A lysine in a loop of the YgjP-like metallopeptidase domain-containing protein from the Terrabacteria group marks the site considered here: its backbone hydrogen-bonds to the N-terminus of the starting design, a helical minibinder of 66 residues. All complexes are computed models, and the binding outcomes are predictions drawn from them rather than measurements.

Target sequence: MEKHSITYNRKTIEFELYRKKVKNINLNVRPDLSIVVSANENVPLEFILNFVKDKAPWILKNISYFKNVQSENTIKKDYVSGESFKYLGKQYRLKVEEVNEREYEGVKYFQGFIYLYVKDKNNYSRKERLLNDWFREKAKLNFKESLDRVYKVIEKYGIKKPDIQIRTMKARWGSCIRDKNIIILNYELIKAPKFCIDYVVLHELIHFKYKNHDADFYAFLTALMPDWKQRKEILDEEVVREL

Starting binder sequence: MSLIKSMLRFIKSELRKAGFSDEEIRRSLLEFIRRLRENSDGFDGNDFQMFFEFIDDVLRRRRRRQ

Folding the sequences together gives this model.
Amino acid sequence: MEKHSITYNRKTIEFELYRKKVKNINLNVRPDLSIVVSANENVPLEFILNFVKDKAPWILKNISYFKNVQSENTIKKDYVSGESFKYLGKQYRLKVEEVNEREYEGVKYFQGFIYLYVKDKNNYSRKERLLNDWFREKAKLNFKESLDRVYKVIEKYGIKKPDIQIRTMKARWGSCIRDKNIIILNYELIKAPKFCIDYVVLHELIHFKYKNHDADFYAFLTALMPDWKQRKEILDEEVVREL
Amino acid sequence: MSLIKSMLRFIKSELRKAGFSDEEIRRSLLEFIRRLRENSDGFDGNDFQMFFEFIDDVLRRRRRRQ
Repeated sequence: MEKHSITYNRKTIEFELYRKKVKNINLNVRPDLSIVVSANENVPLEFILNFVKDKAPWILKNISYFKNVQSENTIKKDYVSGESFKYLGKQYRLKVEEVNEREYEGVKYFQGFIYLYVKDKNNYSRKERLLNDWFREKAKLNFKESLDRVYKVIEKYGIKKPDIQIRTMKARWGSCIRDKNIIILNYELIKAPKFCIDYVVLHELIHFKYKNHDADFYAFLTALMPDWKQRKEILDEEVVREL
Repeated sequence: MSLIKSMLRFIKSELRKAGFSDEEIRRSLLEFIRRLRENSDGFDGNDFQMFFEFIDDVLRRRRRRQ
């Protein structure tokens, strides 16, 4: 890997260059918005630099704007009473209760509310950590239960029951790490209905048998979960609604 | 999902500037999500290229209808 840059309109565009056995020069953007160029080992650097310069107006206009929009559009919770949190497909109101120094801090669900017990209602960082820890524990439980339900459907096809890892993923609901027998599930999936969680889990389990999203993959998915399109649509619509 | 939501917000903003109705925008956002999953085994540079090309494609298609 080589690092290079060009200057366009007094602005510097940095990119990573990979020399590969490829026919064409390709410019790609990683999820972190870094610019990656792949080129044949025989392509002169000057030609690659001119190729990137030709793309520079597009790069500067769109990637720079996207970076600014992404950083500005993070929606923050205040962690105050009456605030709404989505859990397993439903909205629940938060009730923040102050406890004395002898009492334990924590979170519990009771009669349609999520109760947050904290020693200092003004301690934003503590409230955030307590609630996030609770949601992570709920995700561990619910994703395990989903795997248990879904694995019963697929076990006869020779797939080993994988371990679950939970991560905050920026672009996906899940992924499959075949060589480690692991599925990764997005932490944000805890907001979705259980039957949508089941769909994501099944989708990732099928990747142990079918690597690509081809006709065989979808035929298998349809046979095991005939309504999977409806479940996917619910997930996609919720993403759009949360905009 | 923060990256996908940022992309969707950008698309929404561009289409609203171009005079699209709320329902047209909603349908376009769902179309983008569908293309994103059908065209990749993961999220990579080709998804970003598709993202920028998608906006131009939607604007061009509307221009032809008018």

Every mutation is made in the binder, and each trial builds on the running best, initially the starting design.

## Trial 1: positions 5, 48 and 49

With arginine in place of Lys5, arginine in place of Phe48 and aspartate in place of Gln49, the design comes out ahead in the prediction. Lys5 pairs with target Glu242 but lies near the like charge of target Lys191, whereas Arg5 forms a salt bridge with target Glu188. In the binder's third helix, Arg48 gives up much of the phenylalanine's packing and hydrogen-bonds to the backbone of target Val29. Position 49 only grazes target Leu27 in either form. Better charge pairing may contribute, although no mutation is isolated. All three are carried forward.

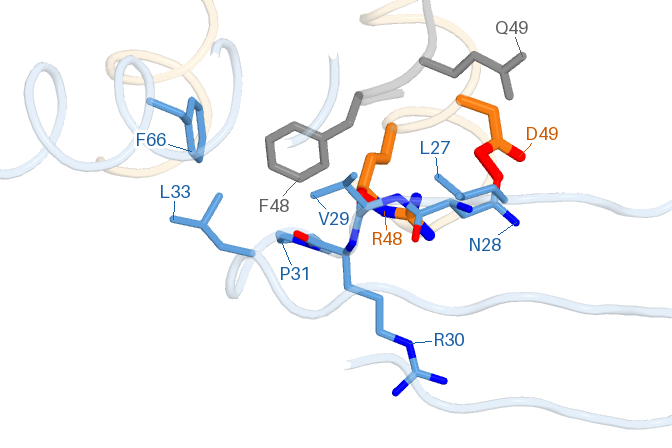
Arginine in place of Phe48 and aspartate in place of Gln49 near target Leu27, Val29 and Phe66, with old side chains gray, new ones orange and target residues blue. Each close-up shows one of several predicted models, with close polar atoms joined by dashes; only those that persist from model to model count as bonds in the text.

## Trial 2: positions 1, 2 and 43

Isoleucine in place of Met1, glutamate in place of Ser2 and leucine in place of Phe43 put the design behind in the prediction. In the running best, all three original residues make backbone hydrogen bonds to the target loop spanning Met169 to Ala171, and Met1 also rests against target Trp173. The variant cannot be placed reliably, so disruption of this loop contact is only an inference. The mutations are dropped.

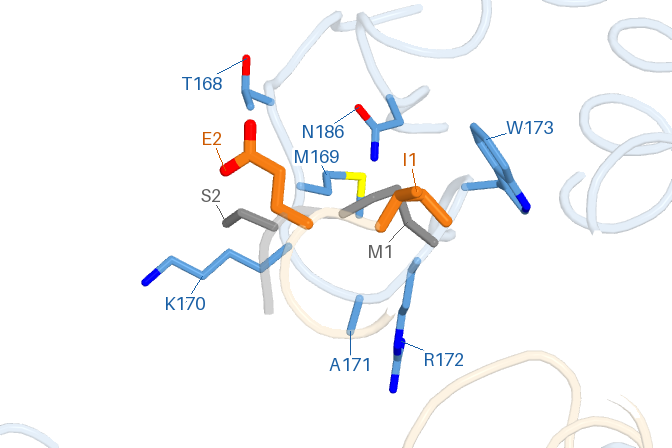
Isoleucine in place of Met1 and glutamate in place of Ser2, with target Met169, Lys170 and Trp173.

## Trial 3: positions 5, 30 and 49

A variant with lysine in place of Arg5, lysine in place of Leu30 and serine in place of Asp49 comes out far behind in the prediction and is discarded. No dependable pose emerges. Leu30, in the binder's second helix, ordinarily lies against target Asp236, Glu237 and Val240. Lysine may cover the valine poorly despite the nearby acids, and losing the Arg5 salt bridge could add to the cost.

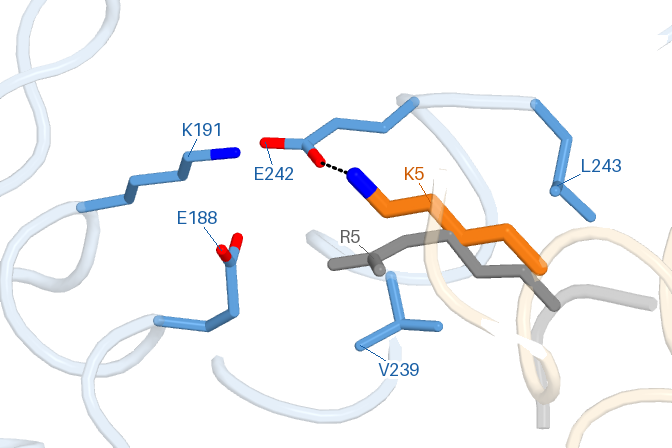
Lysine in place of Arg5, with target Glu188, Lys191 and Glu242.

## Trial 4: position 51

Methionine in place of Phe51 comes out ahead in the prediction. The phenylalanine, in the third helix, has no consistent target partner, while methionine settles against target Tyr65, perhaps because a flexible chain reaches where a rigid ring cannot. The binder also shifts: its Arg9 gains a salt bridge to target Glu72, its Arg34 loses one to target Glu233, and its Arg48 releases the backbone of target Val29. Met51 joins the running best.

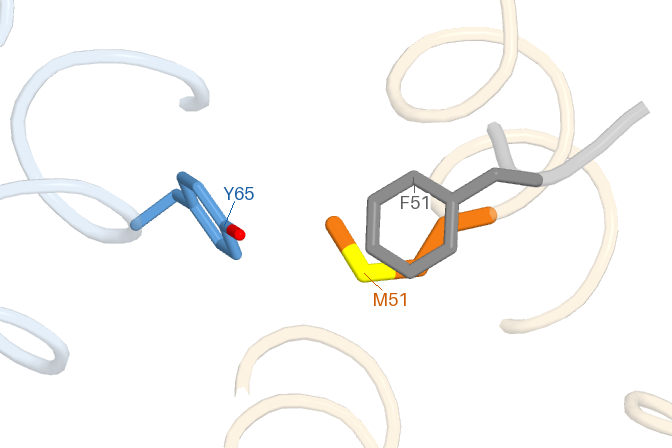
Methionine in place of Phe51, beside target Tyr65.

## Trial 5: positions 6 and 30

Threonine in place of Ser6 and alanine in place of Leu30 leave the design far behind in the prediction. Ser6 only skims target Tyr65, Val69 and Glu72, whereas Leu30 sits against the helix bearing target Val240. Alanine would remove much of that packing, and β-branched threonine may strain the first helix, but the modelled placement is too uncertain to decide. Neither is kept.

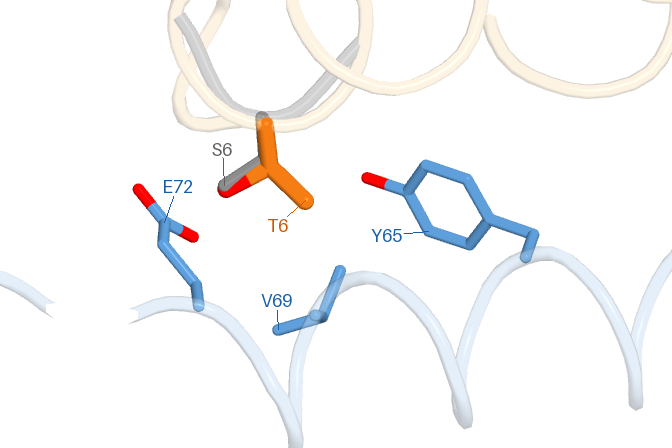
Threonine in place of Ser6, overlaid on the earlier pose near target Tyr65, Val69 and Glu72.

## Trial 6: positions 9, 10 and 33

With lysine in place of Arg9, leucine in place of Phe10 and threonine in place of Ile33, the design falls behind in the prediction. Lys9 still touches target Glu72 but lacks the salt bridge. Leu10 retains target Tyr65 while losing Ser64 and Asn68, and Thr33 stays on target Asp236. The pose shifts, and binder Met1 exchanges its backbone bonds to target Met169 and Lys170 for bonds to Trp173 and Gly174. The smaller side chains plausibly hold the first helix less well. The running best stands.

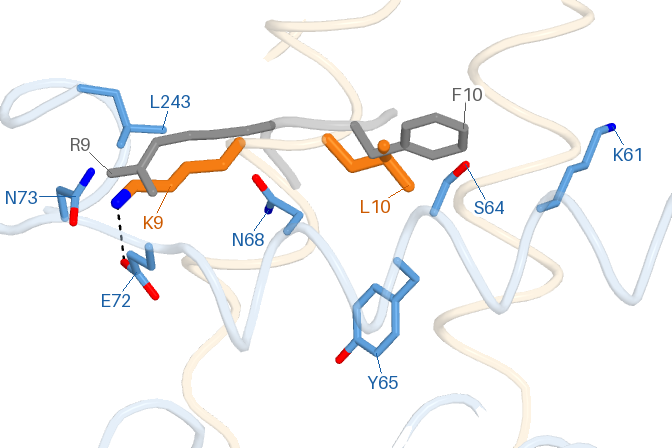
Lysine in place of Arg9 and leucine in place of Phe10, with target Tyr65, Asn68 and Glu72.

## Trial 7: positions 4 and 41

Leucine in place of Ile4 and leucine in place of Asp41 bring the design out ahead in the prediction. Position 4 trades packing against target Ala171 for a backbone hydrogen bond with target Lys170, while loop position 41 remains peripheral. Binder Met1 gains a backbone hydrogen bond to target Glu188, and binder Arg5 loses a salt bridge to target Glu242. Leucine suits helices better than isoleucine and may seat the first turn more neatly, though the two mutations cannot be separated. Both are retained.

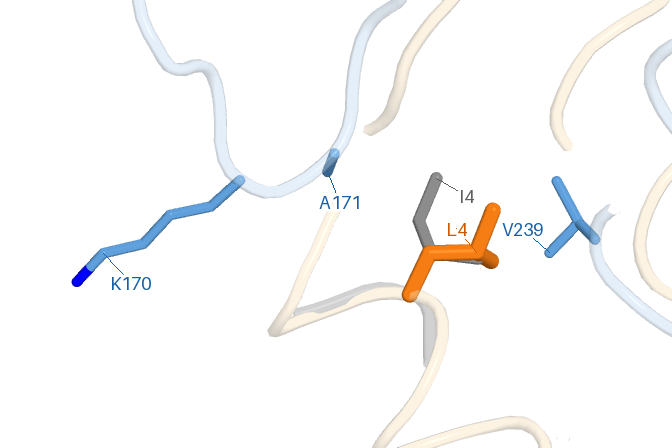
Leucine in place of Ile4, with target Lys170, Ala171 and Val239.

## Trial 8: positions 1, 5 and 40

Glutamine in place of Met1, asparagine in place of Arg5 and asparagine in place of Ser40 come out far behind in the prediction. Gln1 finds no lasting contact, Asn5 lacks the salt bridge to target Glu188, and binder residues 2 to 4 lose their backbone bonds to target Lys170. Position 40 still only brushes target His213. Release of the N-terminus is the likely cause, and the variant is set aside.

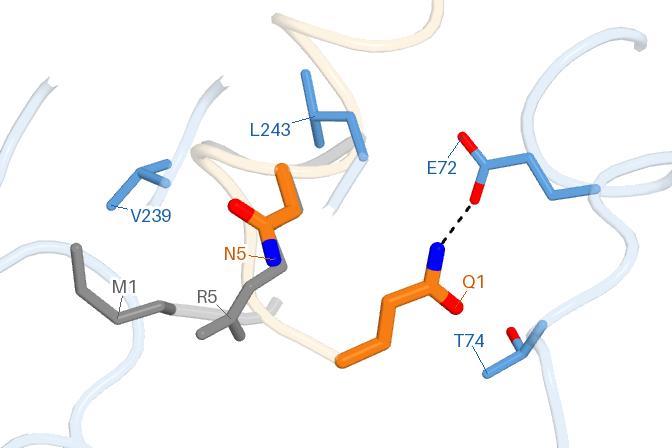
Glutamine in place of Met1 and asparagine in place of Arg5, with the old binder overlaid on the new pose near target Glu72, Val239 and Leu243.

## Trial 9: positions 7, 10 and 46

With leucine in place of Met7, histidine in place of Phe10 and glycine in place of Asn46, the design comes out about level in the prediction. Positions 7 and 10 both stay on target Tyr65, and His10 replaces packing against target Asn68 with a hydrogen bond, apparently an even exchange. Position 46 has no regular target contact in either form. The running best is unchanged.

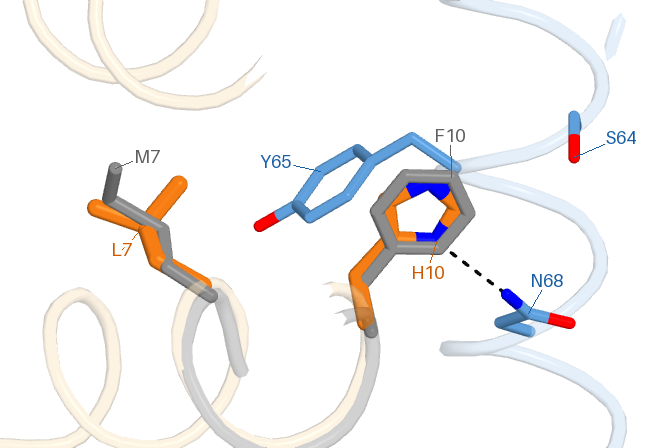
Histidine in place of Phe10 and leucine in place of Met7, with target Ser64, Tyr65 and Asn68.

## Trial 10: position 6

Alanine in place of Ser6 leaves the prediction essentially unchanged. Both small side chains make only glancing contact with target Tyr65 and Val69, suggesting that the hydroxyl contributes little. Serine stays.

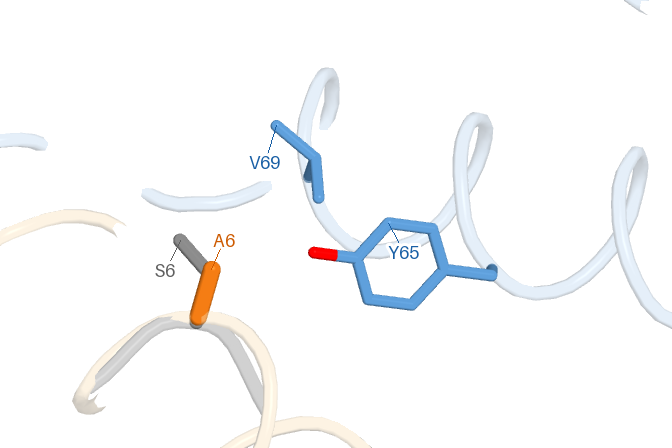
Alanine in place of Ser6, beside target Tyr65 and Val69.

## Trial 11: positions 9, 10 and 30

Proline in place of Arg9, valine in place of Phe10 and phenylalanine in place of Leu30 send the design far behind in the prediction. The original residues contact target Glu72, Tyr65 and Val240, respectively, and the variant has no trustworthy pose. Proline lacks a backbone amide hydrogen and probably distorts the first helix, although altered packing at the other positions could also matter. None is adopted.

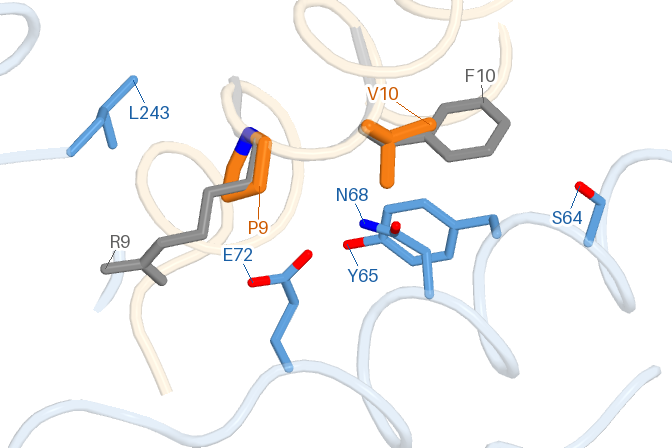
Proline in place of Arg9 and valine in place of Phe10, overlaid on the earlier pose near target Tyr65, Glu72 and Leu243.

## Trial 12: positions 9, 40 and 41

A design with histidine in place of Arg9, arginine in place of Ser40 and glutamate in place of Leu41 comes out behind in the prediction and is not kept. His9 preserves packing with target Glu72 and Leu243, Arg40 adds a hydrogen bond to target His207 and leans on His213, and binder Glu41 stays at the margin. These contacts do not explain the decline.

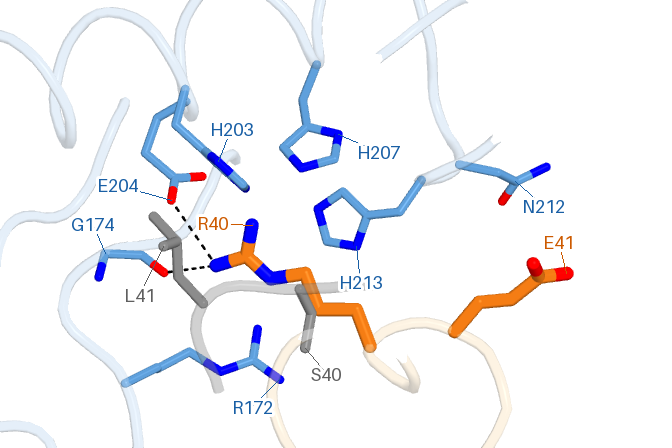
Arginine in place of Ser40 and glutamate in place of Leu41, with target His207, Asn212 and His213.

## Trial 13: positions 6 and 7

Alanine in place of Ser6 together with leucine in place of Met7 roughly ties with the running best in the prediction. Ala6 now rests on target Tyr65, and Leu7 takes over the methionine's contact with that residue, which seems to accept either nonpolar chain. The pair is not carried forward.

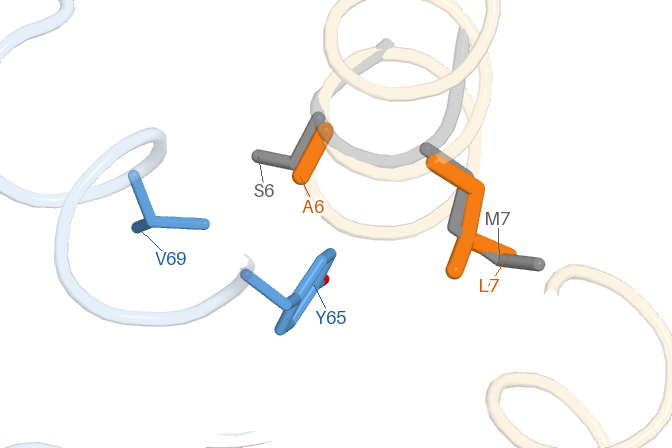
Alanine in place of Ser6 and leucine in place of Met7, with target Tyr65 and Val69.

## Trial 14: positions 7, 41 and 42

With leucine in place of Met7, glutamate in place of Leu41 and serine in place of Gly42, the prediction is about even. Leu7 maintains contact with target Tyr65. Both loop positions scarcely reach target Arg172 before or after, which may explain their tolerance. The running best holds.

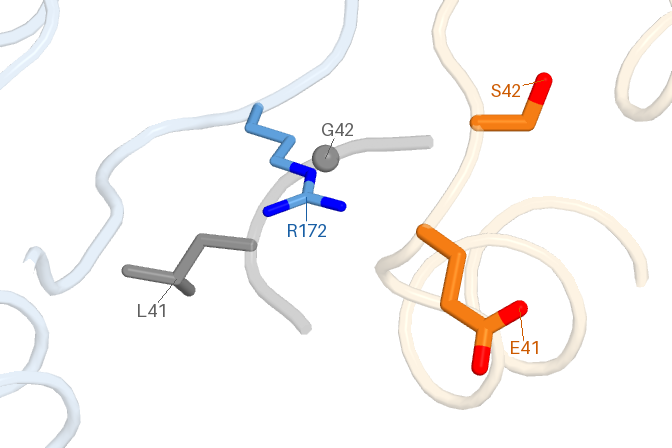
Glutamate in place of Leu41 and serine in place of Gly42 near target Arg172, with the old binder overlaid on the new pose.

## Trial 15: positions 7, 10 and 37

Leucine in place of Met7, histidine in place of Phe10 and histidine in place of Arg37 come out ahead in the prediction. Leu7 and His10 stay on target Tyr65, and His10 again bonds to target Asn68. In the second helix, Arg37 forms a salt bridge with target Asp236 and lies against Trp173 and Lys232. His37 forgoes that bridge but hydrogen-bonds to target Lys232 and the backbone of target Ala171. Because the other two mutations come out level in trial 9, His37 is the likeliest contributor, although Gly46 in that trial blurs the comparison. All three are kept.

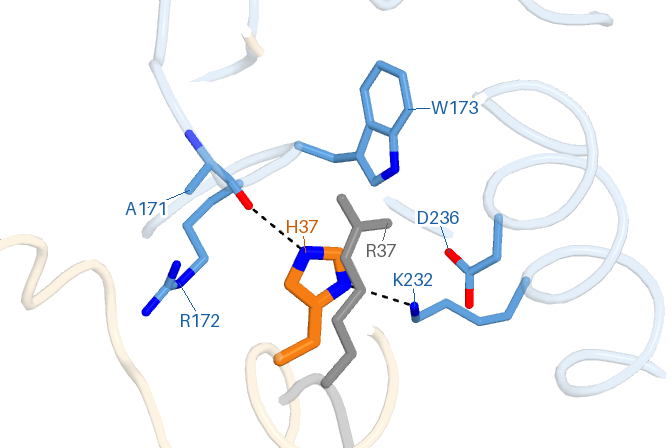
Histidine in place of Arg37, with target Ala171, Trp173, Lys232 and Asp236.

## The overall best

The design from trial 15, which also carries the mutations of trials 1, 4 and 7, is the overall best. It comes out far ahead of the start in the prediction, with a confidently modelled interface.

Final binder sequence: MSLLRSLLRHIKSELRKAGFSDEEIRRSLLEFIRRLHENSLGFDGNDRDMMFEFIDDVLRRRRRRQ

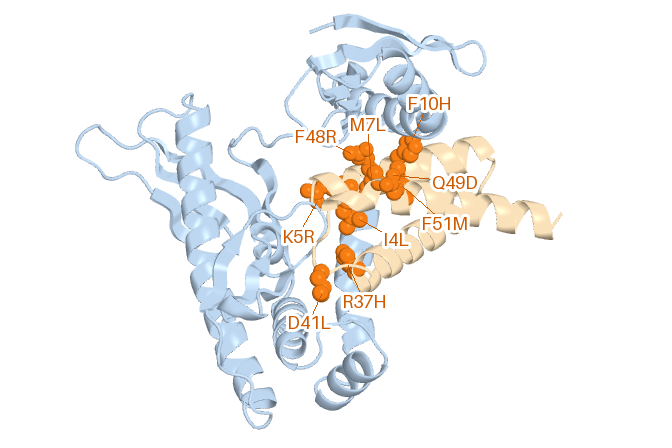
The whole final complex, with the target pale blue, the binder pale orange and side chains that differ from the start as orange spheres.

The predictions favor a binder whose N-terminal backbone bonds to target Met169 and Lys170, with methionine at position 1, leucine at 4 and an arginine at 5 that reaches target Glu188. Around target Tyr65 they favor methionine over phenylalanine at binder position 51, and accept serine or alanine at 6, methionine or leucine at 7, and phenylalanine or histidine at 10. Binder Arg9 beside target Glu72 and Leu243, binder Leu30 against target Val240, and a hydrogen-bonding histidine at 37 complete the preferred arrangement, while loop positions 41 and 42 appear permissive.

The predictions disfavor loosening the N-terminus or, probably, placing proline within the first helix. Every variant that replaces binder Met1, Arg5, Arg9 or Leu30 comes out behind, and far behind whenever Leu30 is involved, although each of these replacements is tested only alongside other mutations.